The starting design is an antibody Fv modelled against the toxin MazF from Lactobacillaceae. All structures and outcomes here are computed predictions, and none has been measured.

Target: MQQDIFSKGSIIKFSFDPTVGHEQAGYRPAVVVSNEDFQRYTTLVRVMPISNRENLFPLHIPLDGRTKTTGSIFTEQMKTIDPIGRHAKYVENCPMDKVDLANEMLAESIE

Starting design: VH: EVQLVESGGGLVQPGGSLKLSCAASGFSFSSSEMNWVRQAPGKGLEWVARIYDKVYDYDTYYADSVKDRFTISRDDSKNTAYLQMNNLKTEDTAVYYCARISTTIRDNGDYWGQGTLVTVSS VL: QTVVTQEPSLTVSPGGTVTLTCGSSTGAVTTNNRPNWVQQKPGQAPRGLIGSNNNRVSGTPARFSGSLLGGKAALTLSGVQPEDEAEYYCLLTVNGLSVFGGGTKLTVL

Predicted complex (target, then binder):
Amino acid sequence: MQQDIFSKGSIIKFSFDPTVGHEQAGYRPAVVVSNEDFQRYTTLVRVMPISNRENLFPLHIPLDGRTKTTGSIFTEQMKTIDPIGRHAKYVENCPMDKVDLANEMLAESIE
Amino acid sequence: EVQLVESGGGLVQPGGSLKLSCAASGFSFSSSEMNWVRQAPGKGLEWVARIYDKVYDYDTYYADSVKDRFTISRDDSKNTAYLQMNNLKTEDTAVYYCARISTTIRDNGDYWGQGTLVTVSS
Amino acid sequence: QTVVTQEPSLTVSPGGTVTLTCGSSTGAVTTNNRPNWVQQKPGQAPRGLIGSNNNRVSGTPARFSGSLLGGKAALTLSGVQPEDEAEYYCLLTVNGLSVFGGGTKLTVL
Repeated sequence: MQQDIFSKGSIIKFSFDPTVGHEQAGYRPAVVVSNEDFQRYTTLVRVMPISNRENLFPLHIPLDGRTKTTGSIFTEQMKTIDPIGRHAKYVENCPMDKVDLANEMLAESIE
Repeated sequence: EVQLVESGGGLVQPGGSLKLSCAASGFSFSSSEMNWVRQAPGKGLEWVARIYDKVYDYDTYYADSVKDRFTISRDDSKNTAYLQMNNLKTEDTAVYYCARISTTIRDNGDYWGQGTLVTVSS
Repeated sequence: QTVVTQEPSLTVSPGGTVTLTCGSSTGAVTTNNRPNWVQQKPGQAPRGLIGSNNNRVSGTPARFSGSLLGGKAALTLSGVQPEDEAEYYCLLTVNGLSVFGGGTKLTVL
């Protein structure tokens, strides 16, 4: 089956360009934090970027040796995107404990 | 029987260039990240560069000491990794090893070549 | 810039137990740093021993074990053999870059 649905926990890559000013630019990994029903209803996904930038910040969740992708999930920078329009490419799965923590942090920021 | 064979080392003057090759066999090269590691005479190991496989868009990483002077690359059809070294300095004198180093918990296959000597001297 | 620190040298008797440590200037070492351990004997190429989640690399003797201990990566040799005399390097990943420690020279006497 062609992977037209990006499941929660997928690490995907796409170009964040075009961007304005200070936004993370270029071809970068991100983790899908939205569920499949969200994508089916909206044709969109919610993602959090993954970055190696040197940054001690409590909302960043480091990846470990369960992925080849390195860096941290930047939970404060969630973005909603059209994955088909952005030509997103699936890379690998993020461990669900990391995804669940990311969503807990997101929920805390809005409850 | 896994083999990594480095070649292309030699004597070069400061400011010069050299390209190293690492011929691989006996494992799935095309699905492996590859590394260059160097060791100056009488010194410890220094990681130099890494290149990921095609799934990861061949992403590259470099030690600060070589960034913008060295370029790691690969040709999966030839099972070969490369290190292009430009603007060489005497501090770059070392044995250069090609290595597959485990980056995930399920990968138990670490492989090292025997090294090729690069000498940067007037 | 990240500095990875190891004991410069350690001595152990045959059959003894020794623990080598690996610290990072950026803070406590965790599984996020993907610690690796590499052995090098004089005149030889390096050899991987312990992978990124403390897994033994294929062919590593059972007397070698990796762990996290007191905010550092640790390599423990139990029942040390004379052939274990070598230099041992720790490799950590920090912000996508890999950094070797200075190495520990293990002497078996």

Numbering runs sequentially along each chain. Binder residues are marked heavy or light, and all others belong to the target.

The Fv sits over the target loop around Lys68, which forms salt bridges with heavy Glu33 and heavy Asp53 and lies against heavy Tyr52 and heavy Tyr56. Heavy Asp57 and heavy Asp59 reach lysines on nearby strands, while heavy Ile105 and light Arg34 hydrogen-bond to the loop's backbone. Each mutant is compared with the best design so far, called the parent sequence.

What happens with serine in place of light Asn32, a CDR-L1 residue resting against Pro62?

Prediction: The modelled interaction gets stronger, and the edit is kept. Serine preserves the Pro62 contact and adds a hydrogen bond to the backbone of Leu63. Its short side chain probably sets a hydroxyl at a suitable distance from the loop.

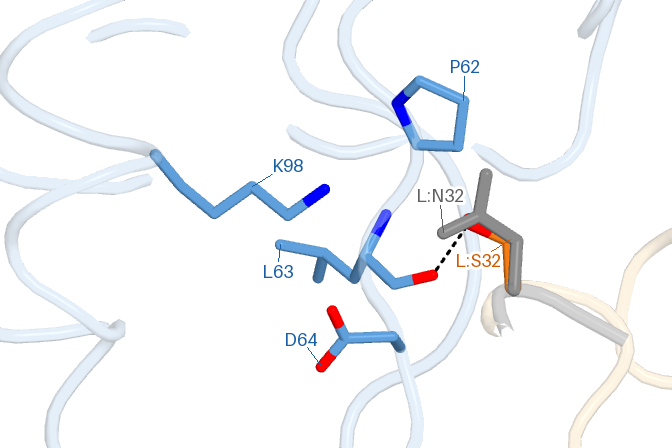
Serine (orange) in place of light Asn32 (gray), with target Pro62, Leu63, Asp64 and Lys98 in blue. These views use one predicted model apiece and draw its polar contacts as dashes; some don't hold up in repeat predictions, and the text doesn't count them.

What about glycine in place of that same light Ser32, which touches Pro62 and bonds to Leu63?

Prediction: This mutant scores far below the parent sequence, and no reliable pose emerges. Glycine removes the hydroxyl and makes the backbone more flexible, either of which could be responsible.

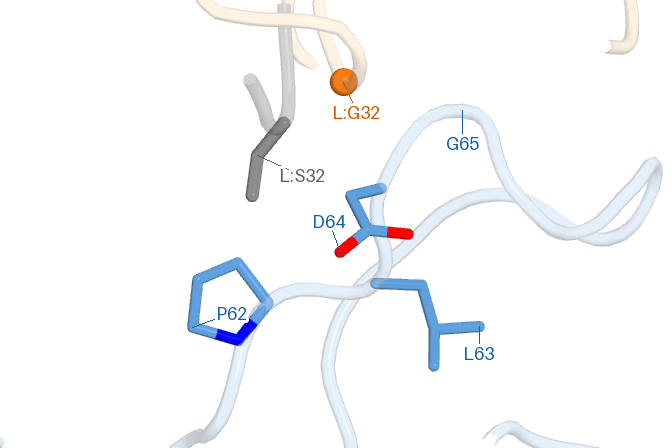
Glycine in place of light Ser32, with target Pro62, Leu63, Asp64 and Gly65.

Heavy Tyr56 in CDR-H2 lies against Lys68, Val91 and Glu92 and hydrogen-bonds to Glu92, while light Gly96 in CDR-L3 bonds through its backbone to Asn52. What comes of phenylalanine in place of heavy Tyr56 together with glutamine in place of light Gly96?

Prediction: The pair is predicted to be very damaging, and the Fv cannot be placed with confidence. One edit removes a hydroxyl and the other adds bulk, but this mutant alone cannot separate their effects.

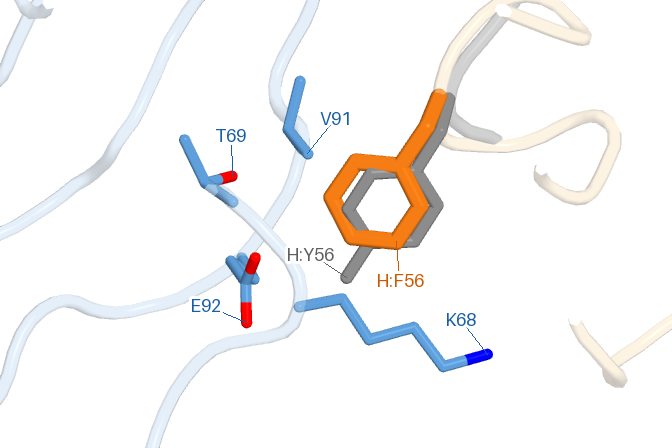
Phenylalanine in place of heavy Tyr56, laid onto the parent's pose beside target Lys68, Thr69, Val91 and Glu92.

In the current parent sequence, heavy Glu33 in CDR-H1 only grazes Lys68. How does aspartate in place of heavy Glu33 fare?

Prediction: It scores above the parent sequence and is carried forward. Aspartate both packs against Lys68 and forms a salt bridge with it. Since the charge is unchanged, the likely advantage is a shorter side chain that positions the carboxylate better.

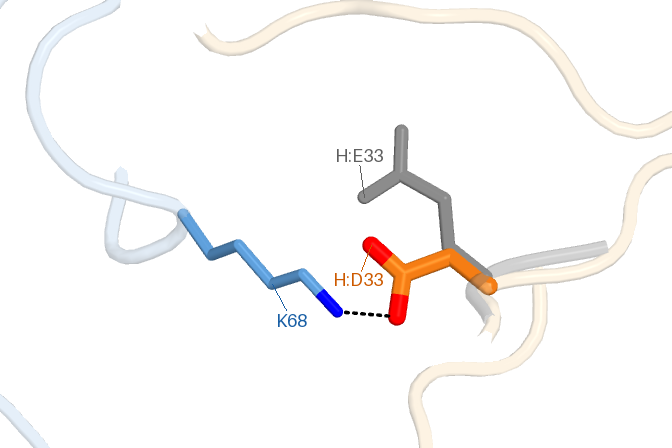
Aspartate in place of heavy Glu33, with target Lys68.

Heavy Val55 in CDR-H2 bonds through its backbone to Lys89, and light Asn53 in CDR-L2 has no consistent contact with the target. What follows from leucine in place of heavy Val55 and threonine in place of light Asn53?

Prediction: The mutant comes out ahead, and both edits join the parent sequence. Leucine keeps the Lys89 bond, and threonine finds no regular partner. Elsewhere, hydrogen bonds disappear from heavy Tyr52 to Lys68, heavy Lys54 to Lys89 and heavy Asp57 to Tyr27. The contacts do not explain the gain, and neither edit can be credited alone.

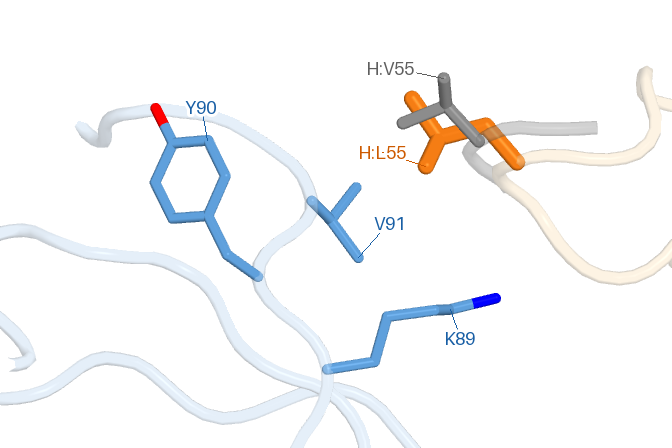
Leucine in place of heavy Val55, with target Lys89, Tyr90 and Val91.

In CDR-L1, light Thr31 brushes Asp64 and Gly65, while light Arg34 packs against both and hydrogen-bonds to the backbone of Asp64, Thr67 and Thr69. What is the effect of valine in place of light Thr31 and leucine in place of light Arg34?

Prediction: The modelled interaction gets much weaker. Both new side chains touch Asp64, but the arginine's hydrogen bonds are gone. Leucine's side chain has nothing to donate to backbone carbonyls, which is a plausible cause, though the valine may contribute.

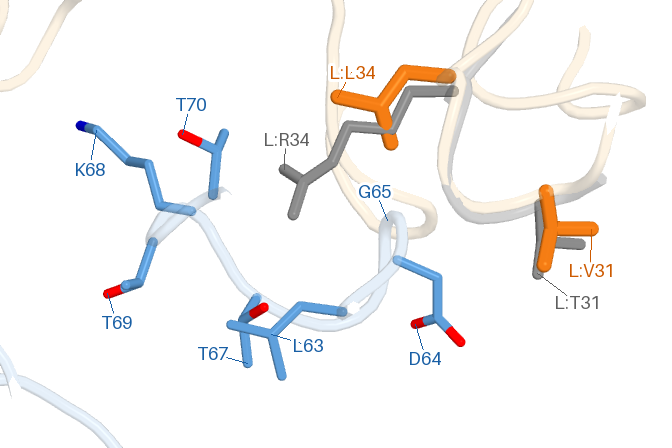
Leucine in place of light Arg34 and valine in place of light Thr31, near target Asp64, Gly65, Thr67 and Thr69.

Heavy Asp53 in CDR-H2 forms a salt bridge with Lys68. What does glutamine in place of heavy Asp53 do?

Prediction: It falls far behind the parent sequence, with no dependable pose. Glutamine is longer and uncharged, which suggests that polarity alone cannot replace a compact acid beside this lysine.

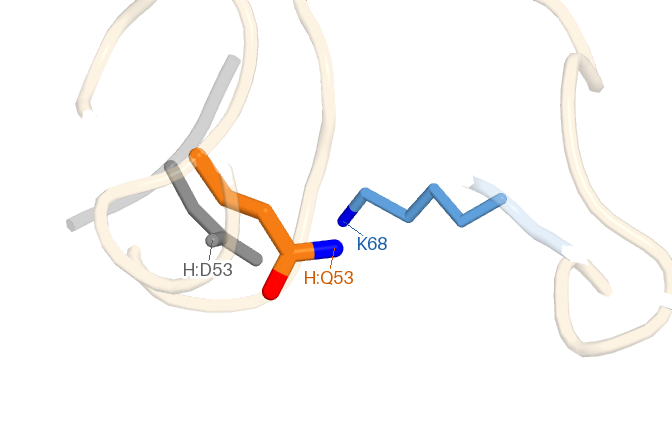
Glutamine in place of heavy Asp53, laid onto the parent's pose beside target Lys68.

How does phenylalanine in place of heavy Tyr56 fare by itself, given the tyrosine's packing against Lys68, Val91 and Glu92 and its bond to Glu92?

Prediction: The edit is predicted to be tolerated, scoring about level, and the parent sequence keeps tyrosine. Phenylalanine loses the Glu92 bond but retains the packing, touches Thr69 and bonds through its backbone to Lys13. Heavy Asp57 regains its bond to Tyr27, while light Asn95 leaves Glu54. The ring seems to matter more than the hydroxyl, so the earlier double mutant probably suffers from its glutamine or from the combination.

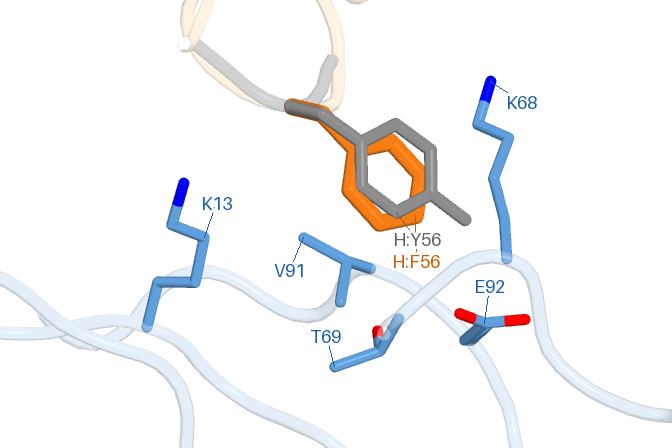
Phenylalanine in place of heavy Tyr56, with target Lys13, Lys68, Thr69, Val91 and Glu92.

Heavy Tyr56 still spans Lys68, Val91 and Glu92, and light Ser52 in CDR-L2 just reaches Gly65. What about aspartate in place of heavy Tyr56 with lysine in place of light Ser52?

Prediction: Computed affinity is far lower, and the pose is uncertain. Aspartate removes the ring and may repel Glu92, while lysine may crowd the loop. Their shares cannot be separated.

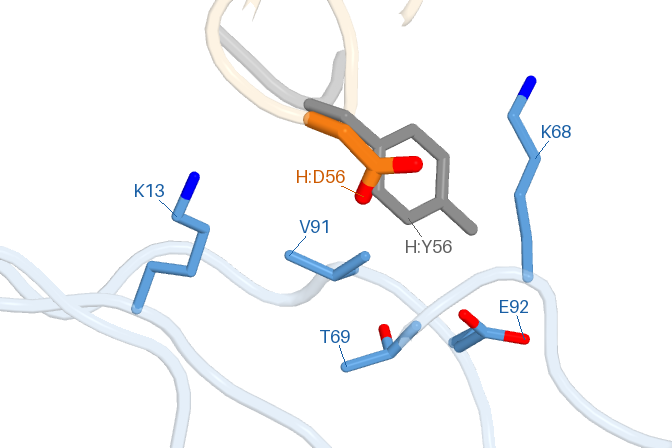
Aspartate in place of heavy Tyr56, laid onto the parent's pose near target Lys68, Val91 and Glu92.

And lysine in place of heavy Tyr56, whose ring contacts both acidic Glu92 and basic Lys68?

Prediction: This mutant scores far below the parent sequence and yields no trustworthy pose. Lysine could in principle pair with Glu92, but it lacks a flat packing surface and may be repelled by Lys13 and Lys68.

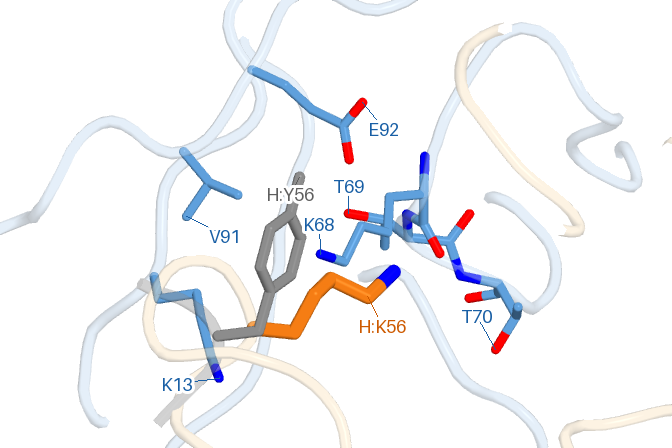
Lysine in place of heavy Tyr56, laid onto the parent's pose near target Lys13, Lys68, Val91 and Glu92.

What happens with alanine in place of heavy Tyr56, putting a small, neutral group where the ring meets Lys68, Val91 and Glu92?

Prediction: The modelled interaction gets far weaker. Alanine only skims Lys13, and its neighbours lose contacts too: heavy Tyr52 with Lys68, heavy Leu55 with Lys89 and heavy Asp57 with Lys13. With no new charge to blame, the ring appears to support much of CDR-H2's fit.

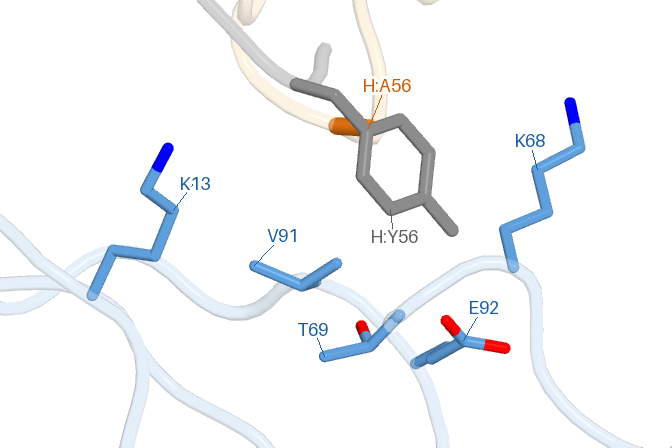
Alanine in place of heavy Tyr56, with target Lys13, Lys68, Thr69, Val91 and Glu92.

Heavy Asp33 sits against Lys68 in a salt bridge. What comes of lysine in place of heavy Asp33?

Prediction: The edit is predicted to be severely damaging, leaving the Fv's placement unresolved. Reversing the charge probably turns attraction to Lys68 into repulsion.

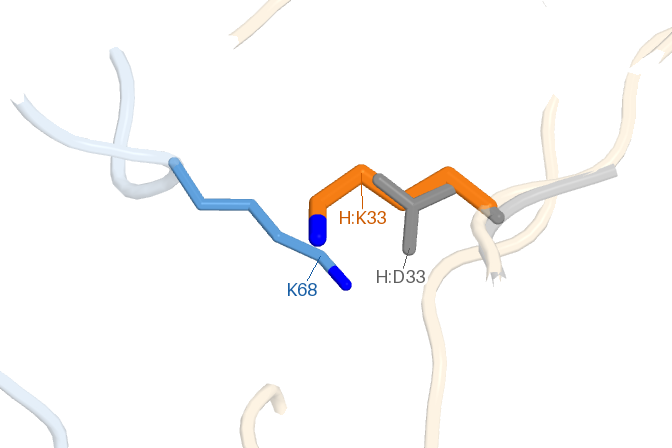
Lysine in place of heavy Asp33, laid onto the parent's pose beside target Lys68.

Light Asn95 in CDR-L3 rests against Glu54, and heavy Tyr56 against Lys68, Val91 and Glu92. How does threonine in place of heavy Tyr56 fare alongside aspartate in place of light Asn95?

Prediction: The mutant comes out behind, and its pose shifts. Threonine makes only slight contact with Val91, while aspartate hydrogen-bonds to Ser51 and Asn52. Light Ala28 picks up Asn55 and Leu56, and heavy Tyr61 bonds to Lys13, but heavy Leu55 loses Lys89 and heavy Asp57 loses Lys13 and Tyr27. The new contacts may partly offset the missing ring, although neither edit is tested alone.

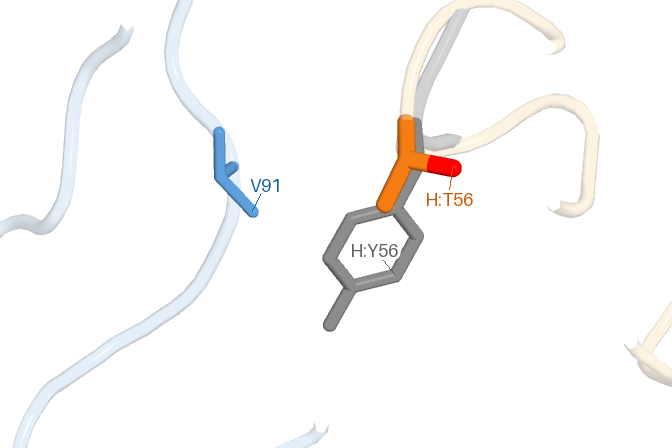
Threonine in place of heavy Tyr56 near target Val91, with the parent laid onto the mutant's pose.

Light Gly96 bonds through its backbone to Asn52. What does glutamine in place of light Gly96 do on its own?

Prediction: Computed affinity is lower, though the drop is smaller than when this edit is paired with phenylalanine. Glutamine bonds to the side chain and backbone of Thr70 instead of Asn52. Light Ala28 gains Asn55 and Leu56, and light Thr31 bonds to Leu63, but heavy Leu55 loses Lys89 and heavy Asp57 loses Lys13 and Tyr27. Making room for glutamine seems to cost the heavy chain more than the light chain gains.

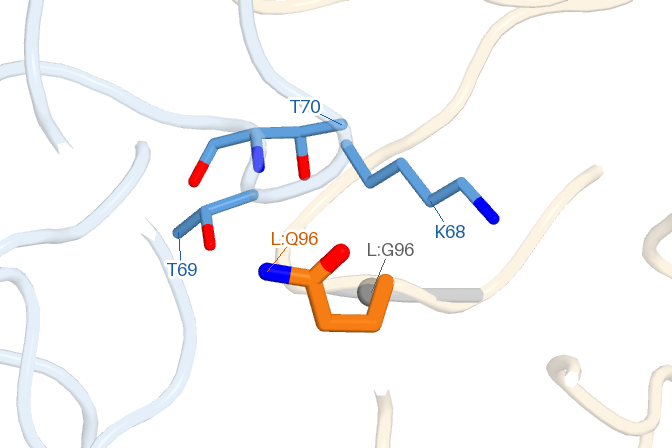
Glutamine in place of light Gly96 near target Lys68, Thr69 and Thr70, with the parent laid onto the mutant's pose.

The best design of the series carries serine in place of light Asn32, aspartate in place of heavy Glu33, leucine in place of heavy Val55 and threonine in place of light Asn53. It scores far above the starting design, and its interface is predicted with confidence.

Final design: VH: EVQLVESGGGLVQPGGSLKLSCAASGFSFSSSDMNWVRQAPGKGLEWVARIYDKLYDYDTYYADSVKDRFTISRDDSKNTAYLQMNNLKTEDTAVYYCARISTTIRDNGDYWGQGTLVTVSS VL: QTVVTQEPSLTVSPGGTVTLTCGSSTGAVTTSNRPNWVQQKPGQAPRGLIGSTNNRVSGTPARFSGSLLGGKAALTLSGVQPEDEAEYYCLLTVNGLSVFGGGTKLTVL

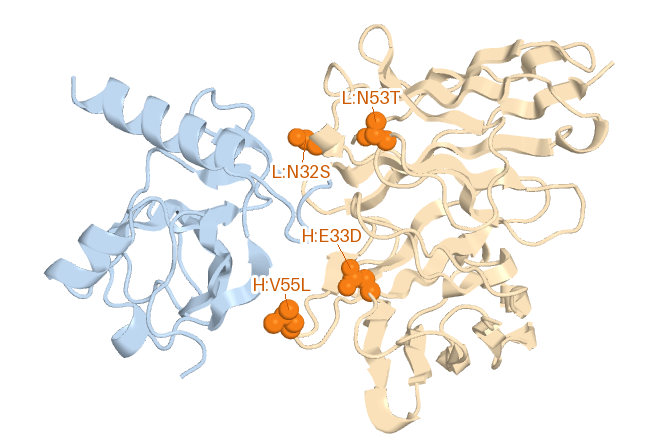
The whole final complex, with the target pale blue, the binder pale orange and side chains that differ from the start as orange spheres.

Against this target, the predictions favor short acids at heavy positions 33 and 53 to meet Lys68, and an aromatic ring at heavy 56, either tyrosine or phenylalanine, to cover Lys68, Val91 and Glu92. Along the target loop's backbone they favor hydrogen-bonding side chains: a small serine at light 32 and probably arginine at light 34. Light 96 does better as glycine than as glutamine. Heavy Asp57, heavy Asp59 and heavy Ile105 also contribute contacts, though no mutant tests them.

The predictions disfavor removing or reversing the negative charge around Lys68, placing a small or charged residue at heavy 56, and trimming light 32 to glycine. They also suggest that extra light-chain hydrogen bonds are a poor trade when CDR-H2 loses its contacts with the target's strands.